A binder at this site on a ferritin family protein from Fusobacteriaceae faced a mixed chemical problem: helices bearing both charged and nonpolar side chains lay beside a strand with exposed backbone hydrogen-bonding groups. All structures and effects described here came from computational prediction, not measurement.

Target sequence: MNFTGSKTEQNLIKSYLGELTGELLYEIFAEQAQKESYFDIANSFKQLAIEERNHSDLFKRFLKQDIEFKQTKDELQLLCKDTLSNLKFSSIGEYKAYEEIYPNYSKIAEEEGFYEISKTYLALKNIELRHSQLLEKLILSIENKI

Starting binder sequence: MSFEEKLRELPGGAHMSIIDALILASKENRKEFERVAKEGGVIKARLGDISIEIKIRPKDKEKQ

Modelled complex:
């Protein structure tokens, strides 16, 4: 199976862009948590942003094209709400990557014969579960204080 | 389907799903993405107030 034009190539492009968008969103959410004086949560969002960037770099290694992505923090700022809302938004997204998105991309990569890429998606899905679990703990930290 | 309706179908507007929502907002966007991913080019997609611009270039040896 040729990589160029494959479903796996398309999925890698979407995954790369999704992780870059995730980095920007988590930077925005960290700034919002800082404004609300949730300093531990702000630090958690900063660490998640770093991990999103690392994931984007991992996906980029498989891509044969140069991809320029123009998405600004100003446009993504429109999605930012209060910190509790941002945590819930983030947690559900990380869990969907774990439960549905990355397992599906792994299966497609295996079917197309791209076994290293398939294993990469399986490893990353487990990291997304850990991210979801962290975010759920942070949600509870706010809700238990109310 | 509006951007807000697409986000409601996503579990809380997951950031991975934002790219899928933008690309899959219409069959035209999906077909354009598939074409540009293969041939190179520029995709501009908009959903509500959020937009993306993706520029994909073939590797340098394909441009020689």
């Amino acid at each position: 199976m040729n990589f160029t034009g494959s479903k796996t190539e398309q999925n890698l492009i979407k995954s790369y862009l999704g992780e870059l968008t995730g980095e920007l969103l988590y930077e925005i959410f960290a700034e919002q948590a800082q404004k609300e004086s949730y300093f531990d949560i702000a630090n958690s969002f900063k660490q998640l942003a770093i991990e999103e960037r690392n994931h984007s770099d991992l996906f980029k290694r498989f891509l044969k094209q140069d991809i320029e992505f123009k998405q600004t923090k100003d446009e993504l700022q429109l999605l930012c709400k209060d910190t509790l809302s941002n945590l819930k938004f983030s947690s559900i997204g990380e869990y969907k990557a774990y439960e549905e998105i990355y397992p599906n991309y792994s299966k497609i990569a295996e079917e197309e014969g791209f076994y290293e890429i398939s294993k990469t998606y399986l490893a990353l899905k487990n990291i997304e579960l850990r991210h979801s679990q962290l975010l759920e703990k942070l949600i509870l930290s706010i809700e238990n204080k109310i | 389907m509006s951007f807000e309706e697409k986000l409601r179908e996503l579990p809380g507007g997951a950031h991975m799903s934002i790219i899928d929502a933008l690309i899959l907002a219409s069959k035209e966007n999906r077909k354009e993405f598939e074409r540009v991913a293969k041939e190179g080019g520029v995709i501009k997609a908009r959903l509500g107030d959020i937009s993306i611009e993706i520029k994909i270039r073939p590797k340098d040896k394909e441009k020689q």

The predicted change in binding for isoleucine 56 to histidine was a large decrease. On the binder's second strand, isoleucine had packed against target Ile13, Gln65 and Ile67, a patch that may suit a polar ring poorly. The mutant could not be placed reliably.

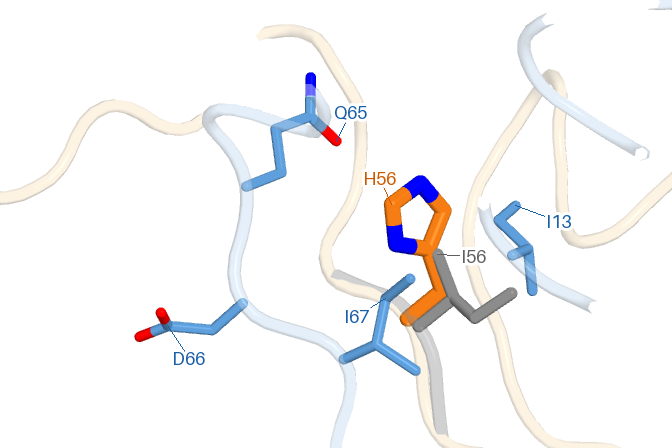
Isoleucine 56 (old, gray) to histidine (new, orange), with target Ile13, Gln65 and Ile67 (blue). Only one of the repeated predictions is pictured each time, with dashes for its possible hydrogen bonds; the text goes by what most predictions agree on, which may be fewer bonds.

In terms of predicted binding, glutamate 53 to valine was neither a gain nor a loss. Either residue paired the second strand with target Lys70 through backbone hydrogen bonding, which needs no carboxylate. The starting design was retained.

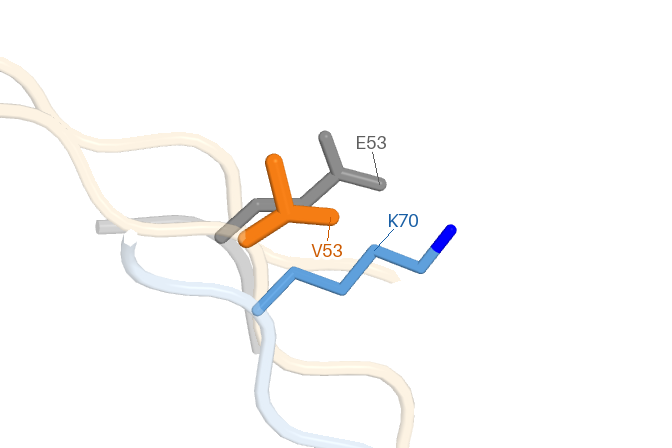
Glutamate 53 to valine, with target Lys70.

Once alanine 14 to serine and methionine 16 to lysine were introduced, the modelled interaction strengthened, and both were kept. In the binder's second helix, methionine had rested against target Ser15 and Gly18, whereas lysine formed salt bridges with target Glu19, Glu52, Glu94 and Glu128. Compensating this acidic cluster plausibly helped, although the loop serine also settled against target Gly93 and neither edit was tested alone.

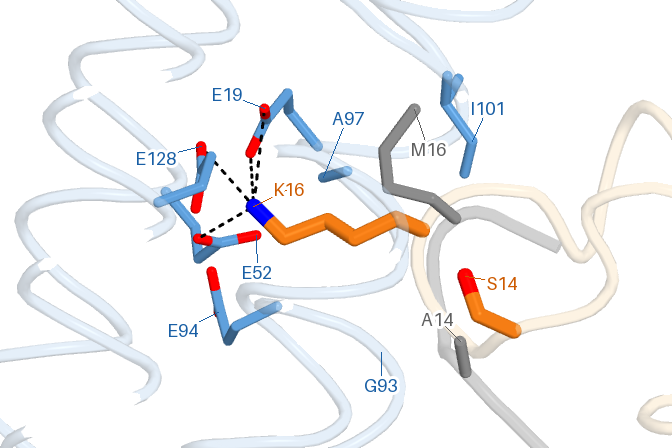
Methionine 16 to lysine and alanine 14 to serine, with target Glu19, Glu52, Gly93, Glu94 and Glu128.

For arginine 8 to lysine, glycine 13 to lysine, isoleucine 18 to glutamate and phenylalanine 33 to alanine, computed binding fell sharply. No reliable complex emerged. Isoleucine had contacted target Thr21, and the third-helix phenylalanine had covered target Gln10, Ile13 and Lys14, so lost nonpolar packing was one possible cause.

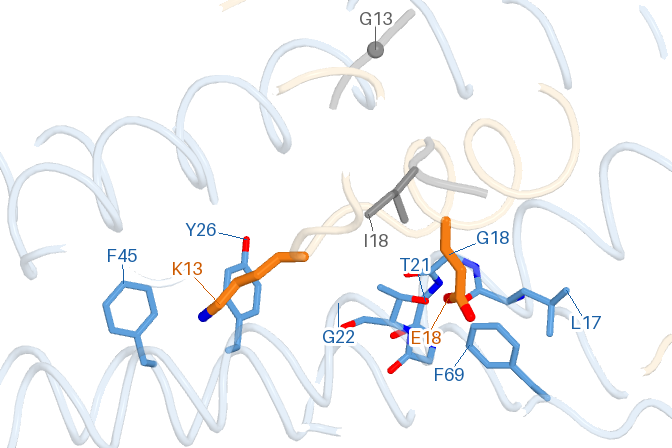
Glycine 13 to lysine and isoleucine 18 to glutamate, overlaid on the earlier pose, with target Leu17, Thr21 and Tyr26.

Alanine 37 to histidine with isoleucine 54 to tyrosine was a step backward in predicted binding. Histidine exchanged a backbone hydrogen bond to target Gln65 for packing against target Ile13. On the second strand, tyrosine kept contact with target Leu17 but lost target Phe69, suggesting a poorer fit for the larger ring.

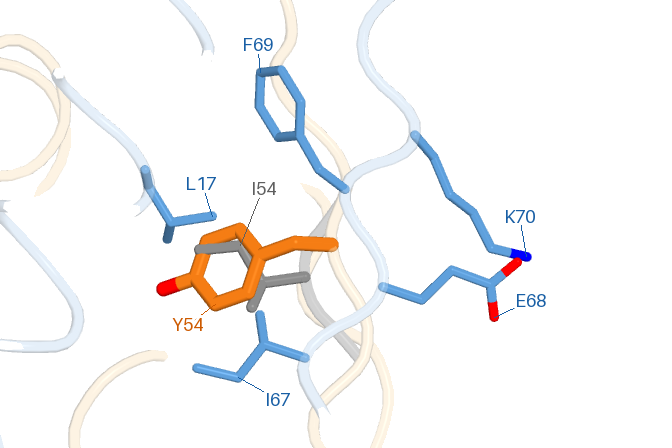
Isoleucine 54 to tyrosine, with target Leu17 and Phe69.

With isoleucine 19 to valine, alanine 37 to valine and lysine 59 to leucine in place, the modelled interaction strengthened, giving a new best design so far. Binder Val37 gave up the hydrogen bond to target Gln65 but packed against target Glu9 and Ile13, perhaps seating the third helix better. Binder Val19 still met target Leu17 and Phe69, and the loop leucine stayed against target Lys64 and Gln65. The separate contributions were unresolved.

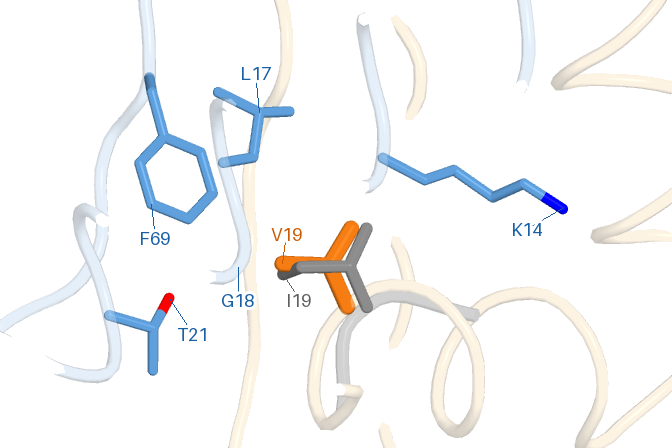
Isoleucine 19 to valine, with target Lys14, Leu17 and Phe69.

The computed effect of isoleucine 23 to tryptophan, isoleucine 52 to tryptophan and arginine 57 to asparagine was a decrease in binding. Extra bulk brought no new partners: binder Trp23 lost target Lys14, and binder Trp52 merely retained target Phe69. Neutral asparagine hydrogen-bonded to target Asp66 but forfeited arginine's salt bridge with target Glu68.

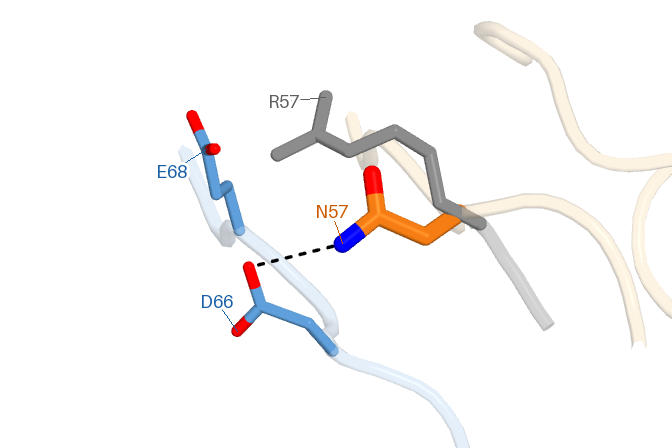
Arginine 57 to asparagine, with target Asp66 and Glu68.

In predicted binding, glutamate 53 to leucine, isoleucine 56 to glutamine and arginine 57 to histidine fell far behind the best design so far. Glutamine hydrogen-bonded to target Gln65, but leucine lost the backbone pairing with target Lys70 and histidine lacked the salt bridge to target Glu68. Together, the edits probably loosened the paired strands.

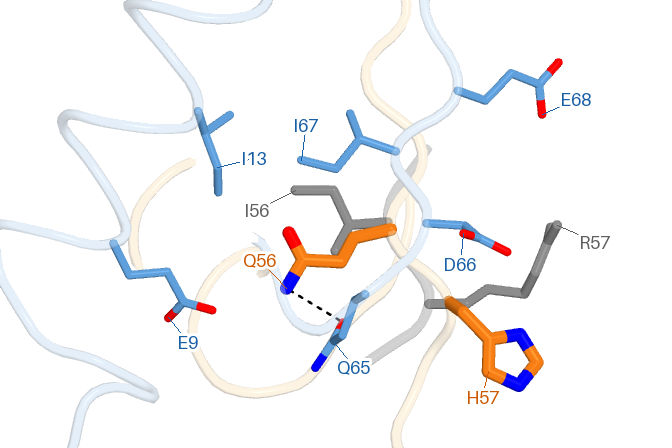
Isoleucine 56 to glutamine and arginine 57 to histidine, with target Gln65, Asp66 and Glu68.

After lysine 16 to glycine, isoleucine 18 to phenylalanine, isoleucine 52 to methionine and leucine 59 to asparagine were introduced, the modelled interaction weakened. Glycine had no side chain to offer the target's acidic cluster, a likely cost. Phenylalanine also lost target Thr21 and asparagine only grazed target Lys64 and Gln65, while methionine preserved packing against target Phe69.

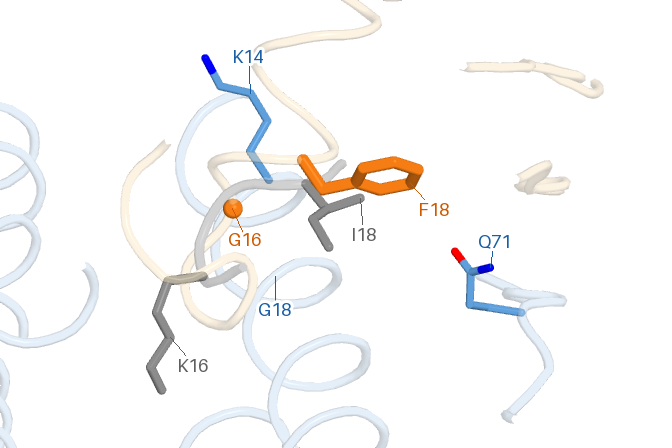
Lysine 16 to glycine and isoleucine 18 to phenylalanine, with the old binder overlaid on the new pose beside target Lys14, Gly18 and Gln71.

The predicted change for glutamate 4 to asparagine, glutamate 53 to aspartate and isoleucine 54 to lysine was a steep drop in binding. The mutant had no dependable placement. Binder Glu4 had formed a salt bridge with target Lys81, and binder Ile54 had lain against target Leu17 and Phe69, where burying a charge would probably be costly.

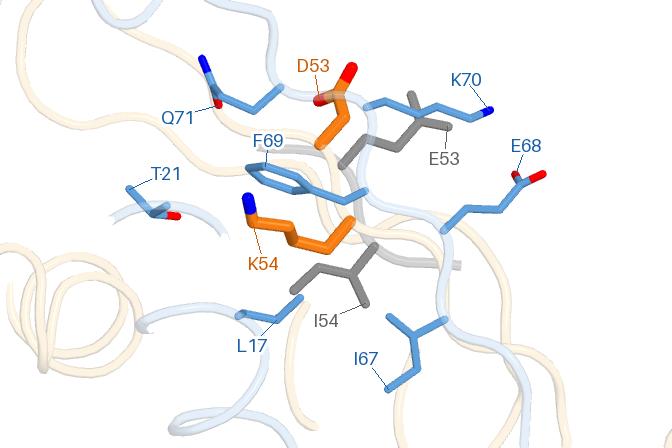
Isoleucine 54 to lysine and glutamate 53 to aspartate, with target Leu17, Phe69 and Lys70.

In terms of computed binding, lysine 6 to glutamine, isoleucine 18 to methionine, valine 19 to isoleucine and isoleucine 43 to leucine improved on the best design so far, and all were carried forward. The longer, flexible methionine reached from the second helix to target Leu76 as well as Thr21, and binder Arg46 gained a salt bridge with target Glu75. Either might have contributed. The restored isoleucine kept valine's partners, and binder positions 6 and 43 made no steady contact.

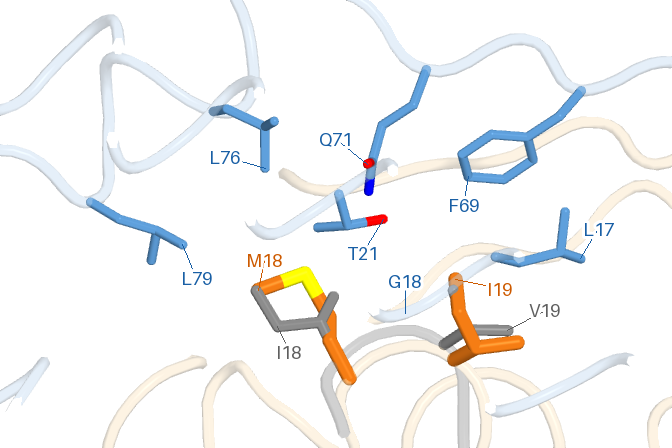
Valine 19 to isoleucine and isoleucine 18 to methionine, with target Leu17, Thr21, Phe69 and Leu76.

Once glycine 12 to lysine was introduced, the modelled interaction persisted essentially unaltered. Like glycine, this loop lysine only brushed target Lys96 and Glu100, forming no salt bridge, and it was not kept.

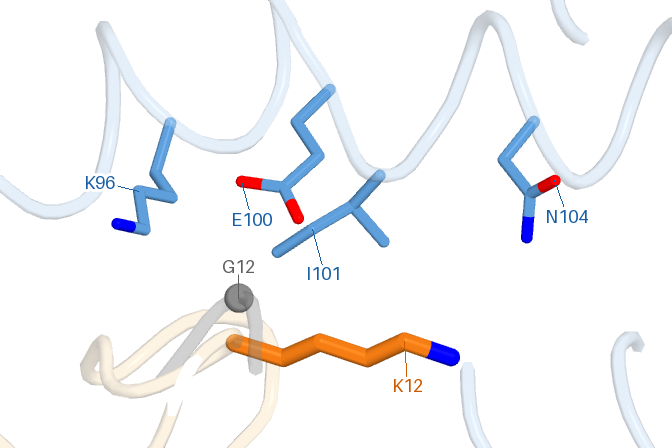
Glycine 12 to lysine, with target Lys96 and Glu100.

For glutamate 4 to aspartate, lysine 16 to glutamate, phenylalanine 33 to tyrosine and isoleucine 50 to leucine, predicted binding decreased greatly. Binder Glu16 left the acidic cluster for target Ser15 and Ile101, consistent with charge repulsion. The accompanying edits were chemically milder: aspartate kept the salt bridge to target Lys81, tyrosine preserved the ring's packing, and leucine shifted from target Glu75 and Leu76 to Leu79.

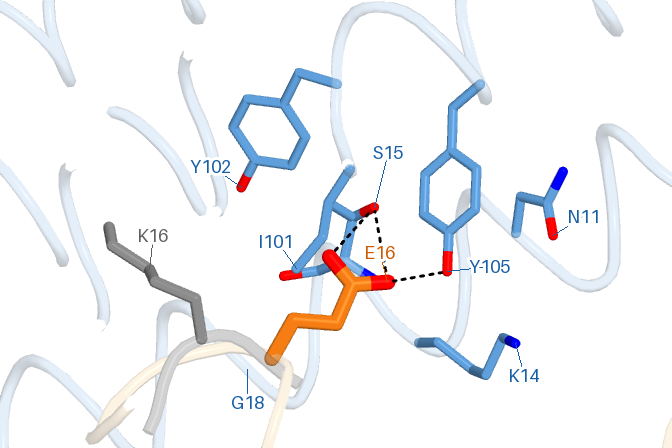
Lysine 16 to glutamate, with target Ser15 and Ile101.

Lysine 16 to arginine with isoleucine 56 to histidine was a large step backward in computed binding. Arginine retained the cluster's salt bridges and histidine added a hydrogen bond to target Gln65, although binder Glu4 and His15 lost target Phe89. Histidine 56 had been very damaging alone, making it the likelier cause and leaving arginine's effect uncertain.

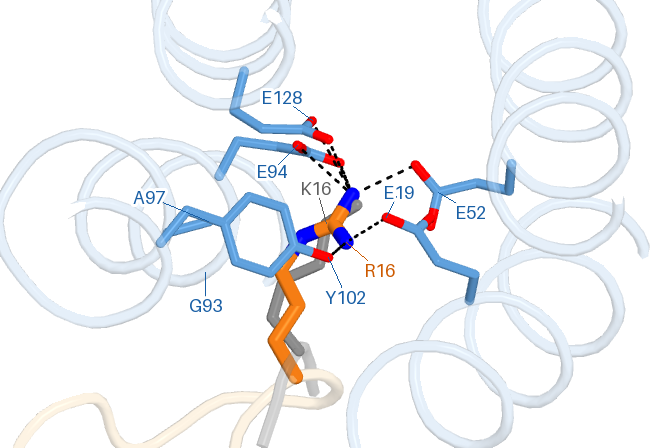
Lysine 16 to arginine, with target Glu19, Glu52, Glu94 and Glu128.

When leucine 24 to asparagine was introduced, the modelled interaction strengthened, and the edit was kept. Neither residue at this second-helix position steadily touched the target. Binder Leu59 gained backbone pairing with target Lys64, but the contacts did not explain how the edit helped.

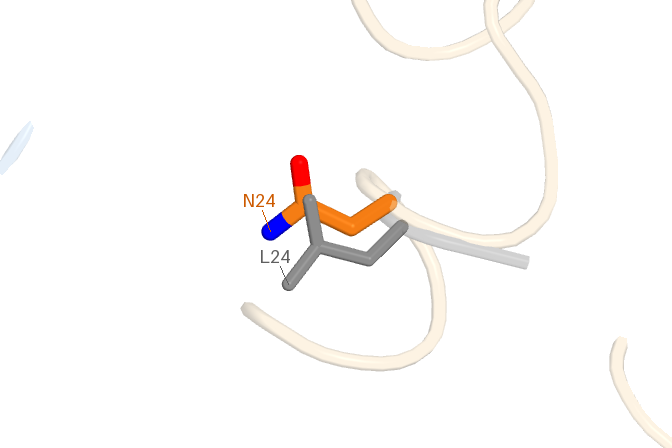
Leucine 24 to asparagine, with no target residue near enough to draw.

The predicted result of arginine 8 to leucine, glycine 12 to lysine and lysine 44 to proline was a large loss of binding. Binder positions 8 and 44 had no steady target contact before or after, while position 12 lost a backbone hydrogen bond to target Lys96. Since lysine 12 had earlier been tolerated, proline, which lacks an amide hydrogen, may have distorted the binder's first strand. Consistent with this, binder Arg46, Ile50 and Ser51 lost contacts with target Glu75.

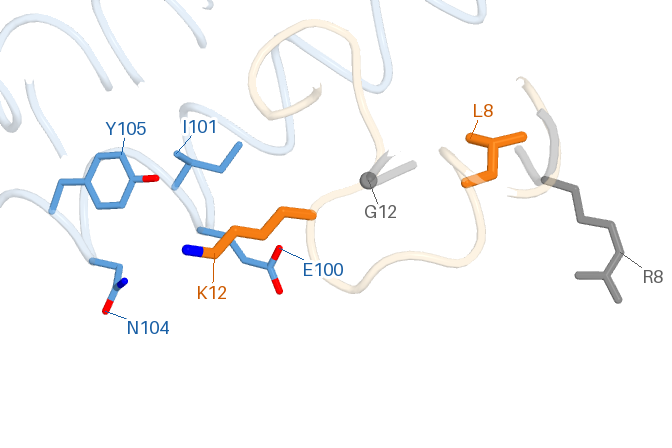
Glycine 12 to lysine and arginine 8 to leucine, with the old binder overlaid on the new pose beside target Glu100, Ile101 and Tyr105.

In computed binding, isoleucine 19 to methionine, isoleucine 56 to glutamine and arginine 57 to asparagine ranked far below the best design so far. Methionine kept the existing packing and glutamine hydrogen-bonded to target Gln65. Asparagine, however, lost the backbone pairing with target Asp66 and the salt bridges to target Asp66 and Glu68, again suggesting a loosened strand.

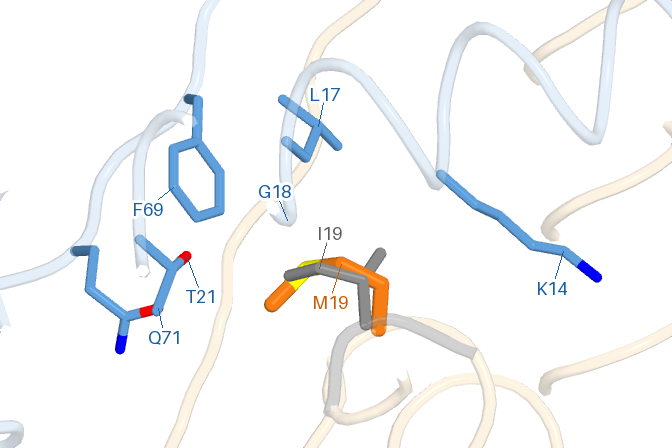
Isoleucine 19 to methionine, with target Lys14, Leu17 and Phe69.

With glycine 13 to leucine in place, the modelled interaction stayed about the same. The loop glycine had scarcely reached target Ile92, and leucine found no steady partner, so the edit was not adopted.

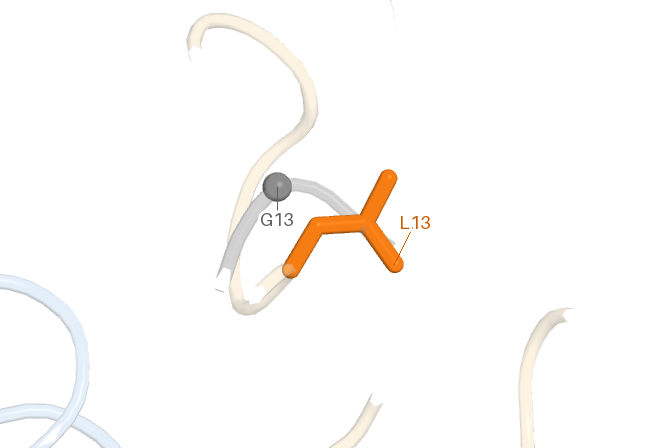
Glycine 13 to leucine, with no target residue near enough to draw.

The best design overall was predicted to bind far better than the start, with a confidently modelled interface. It had acquired Gln6, Ser14, Lys16, Met18, Asn24, Val37, Leu43 and Leu59.

Final binder sequence: MSFEEQLRELPGGSHKSMIDALINASKENRKEFERVVKEGGVLKARLGDISIEIKIRPLDKEKQ

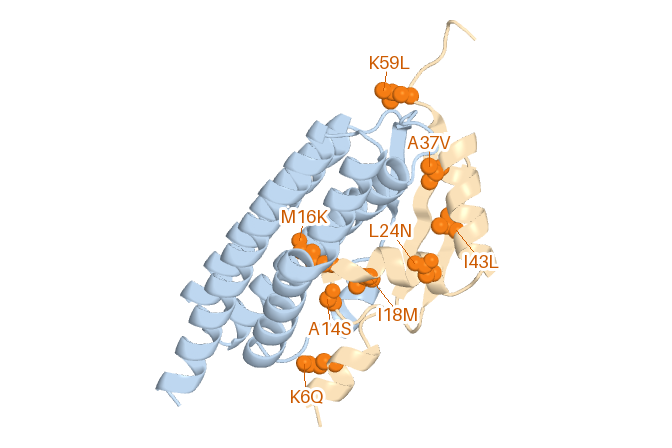
The final complex, with the target pale blue, the binder pale orange and side chains differing from the start as orange spheres.

Overall, the predictions favored a binder with lysine at position 16, facing target Glu19, Glu52, Glu94 and Glu128. They also favored nonpolar packing by binder Met18, Ile19 and Ile54 around target Leu17, Thr21, Phe69 and Leu76, and by binder Phe33 and Val37 over target Ile13. The preferred second strand paired with the target backbone from Asp66 to Lys70, carrying isoleucine at binder position 56 and arginine at 57 opposite target Asp66 and Glu68. Histidine at binder position 56 was the clearest thing to avoid. On the weaker evidence of combined edits, the predictions also disfavored glutamine there, glycine or glutamate at 16, tyrosine or lysine at 54, proline at 44 and loss of arginine at 57.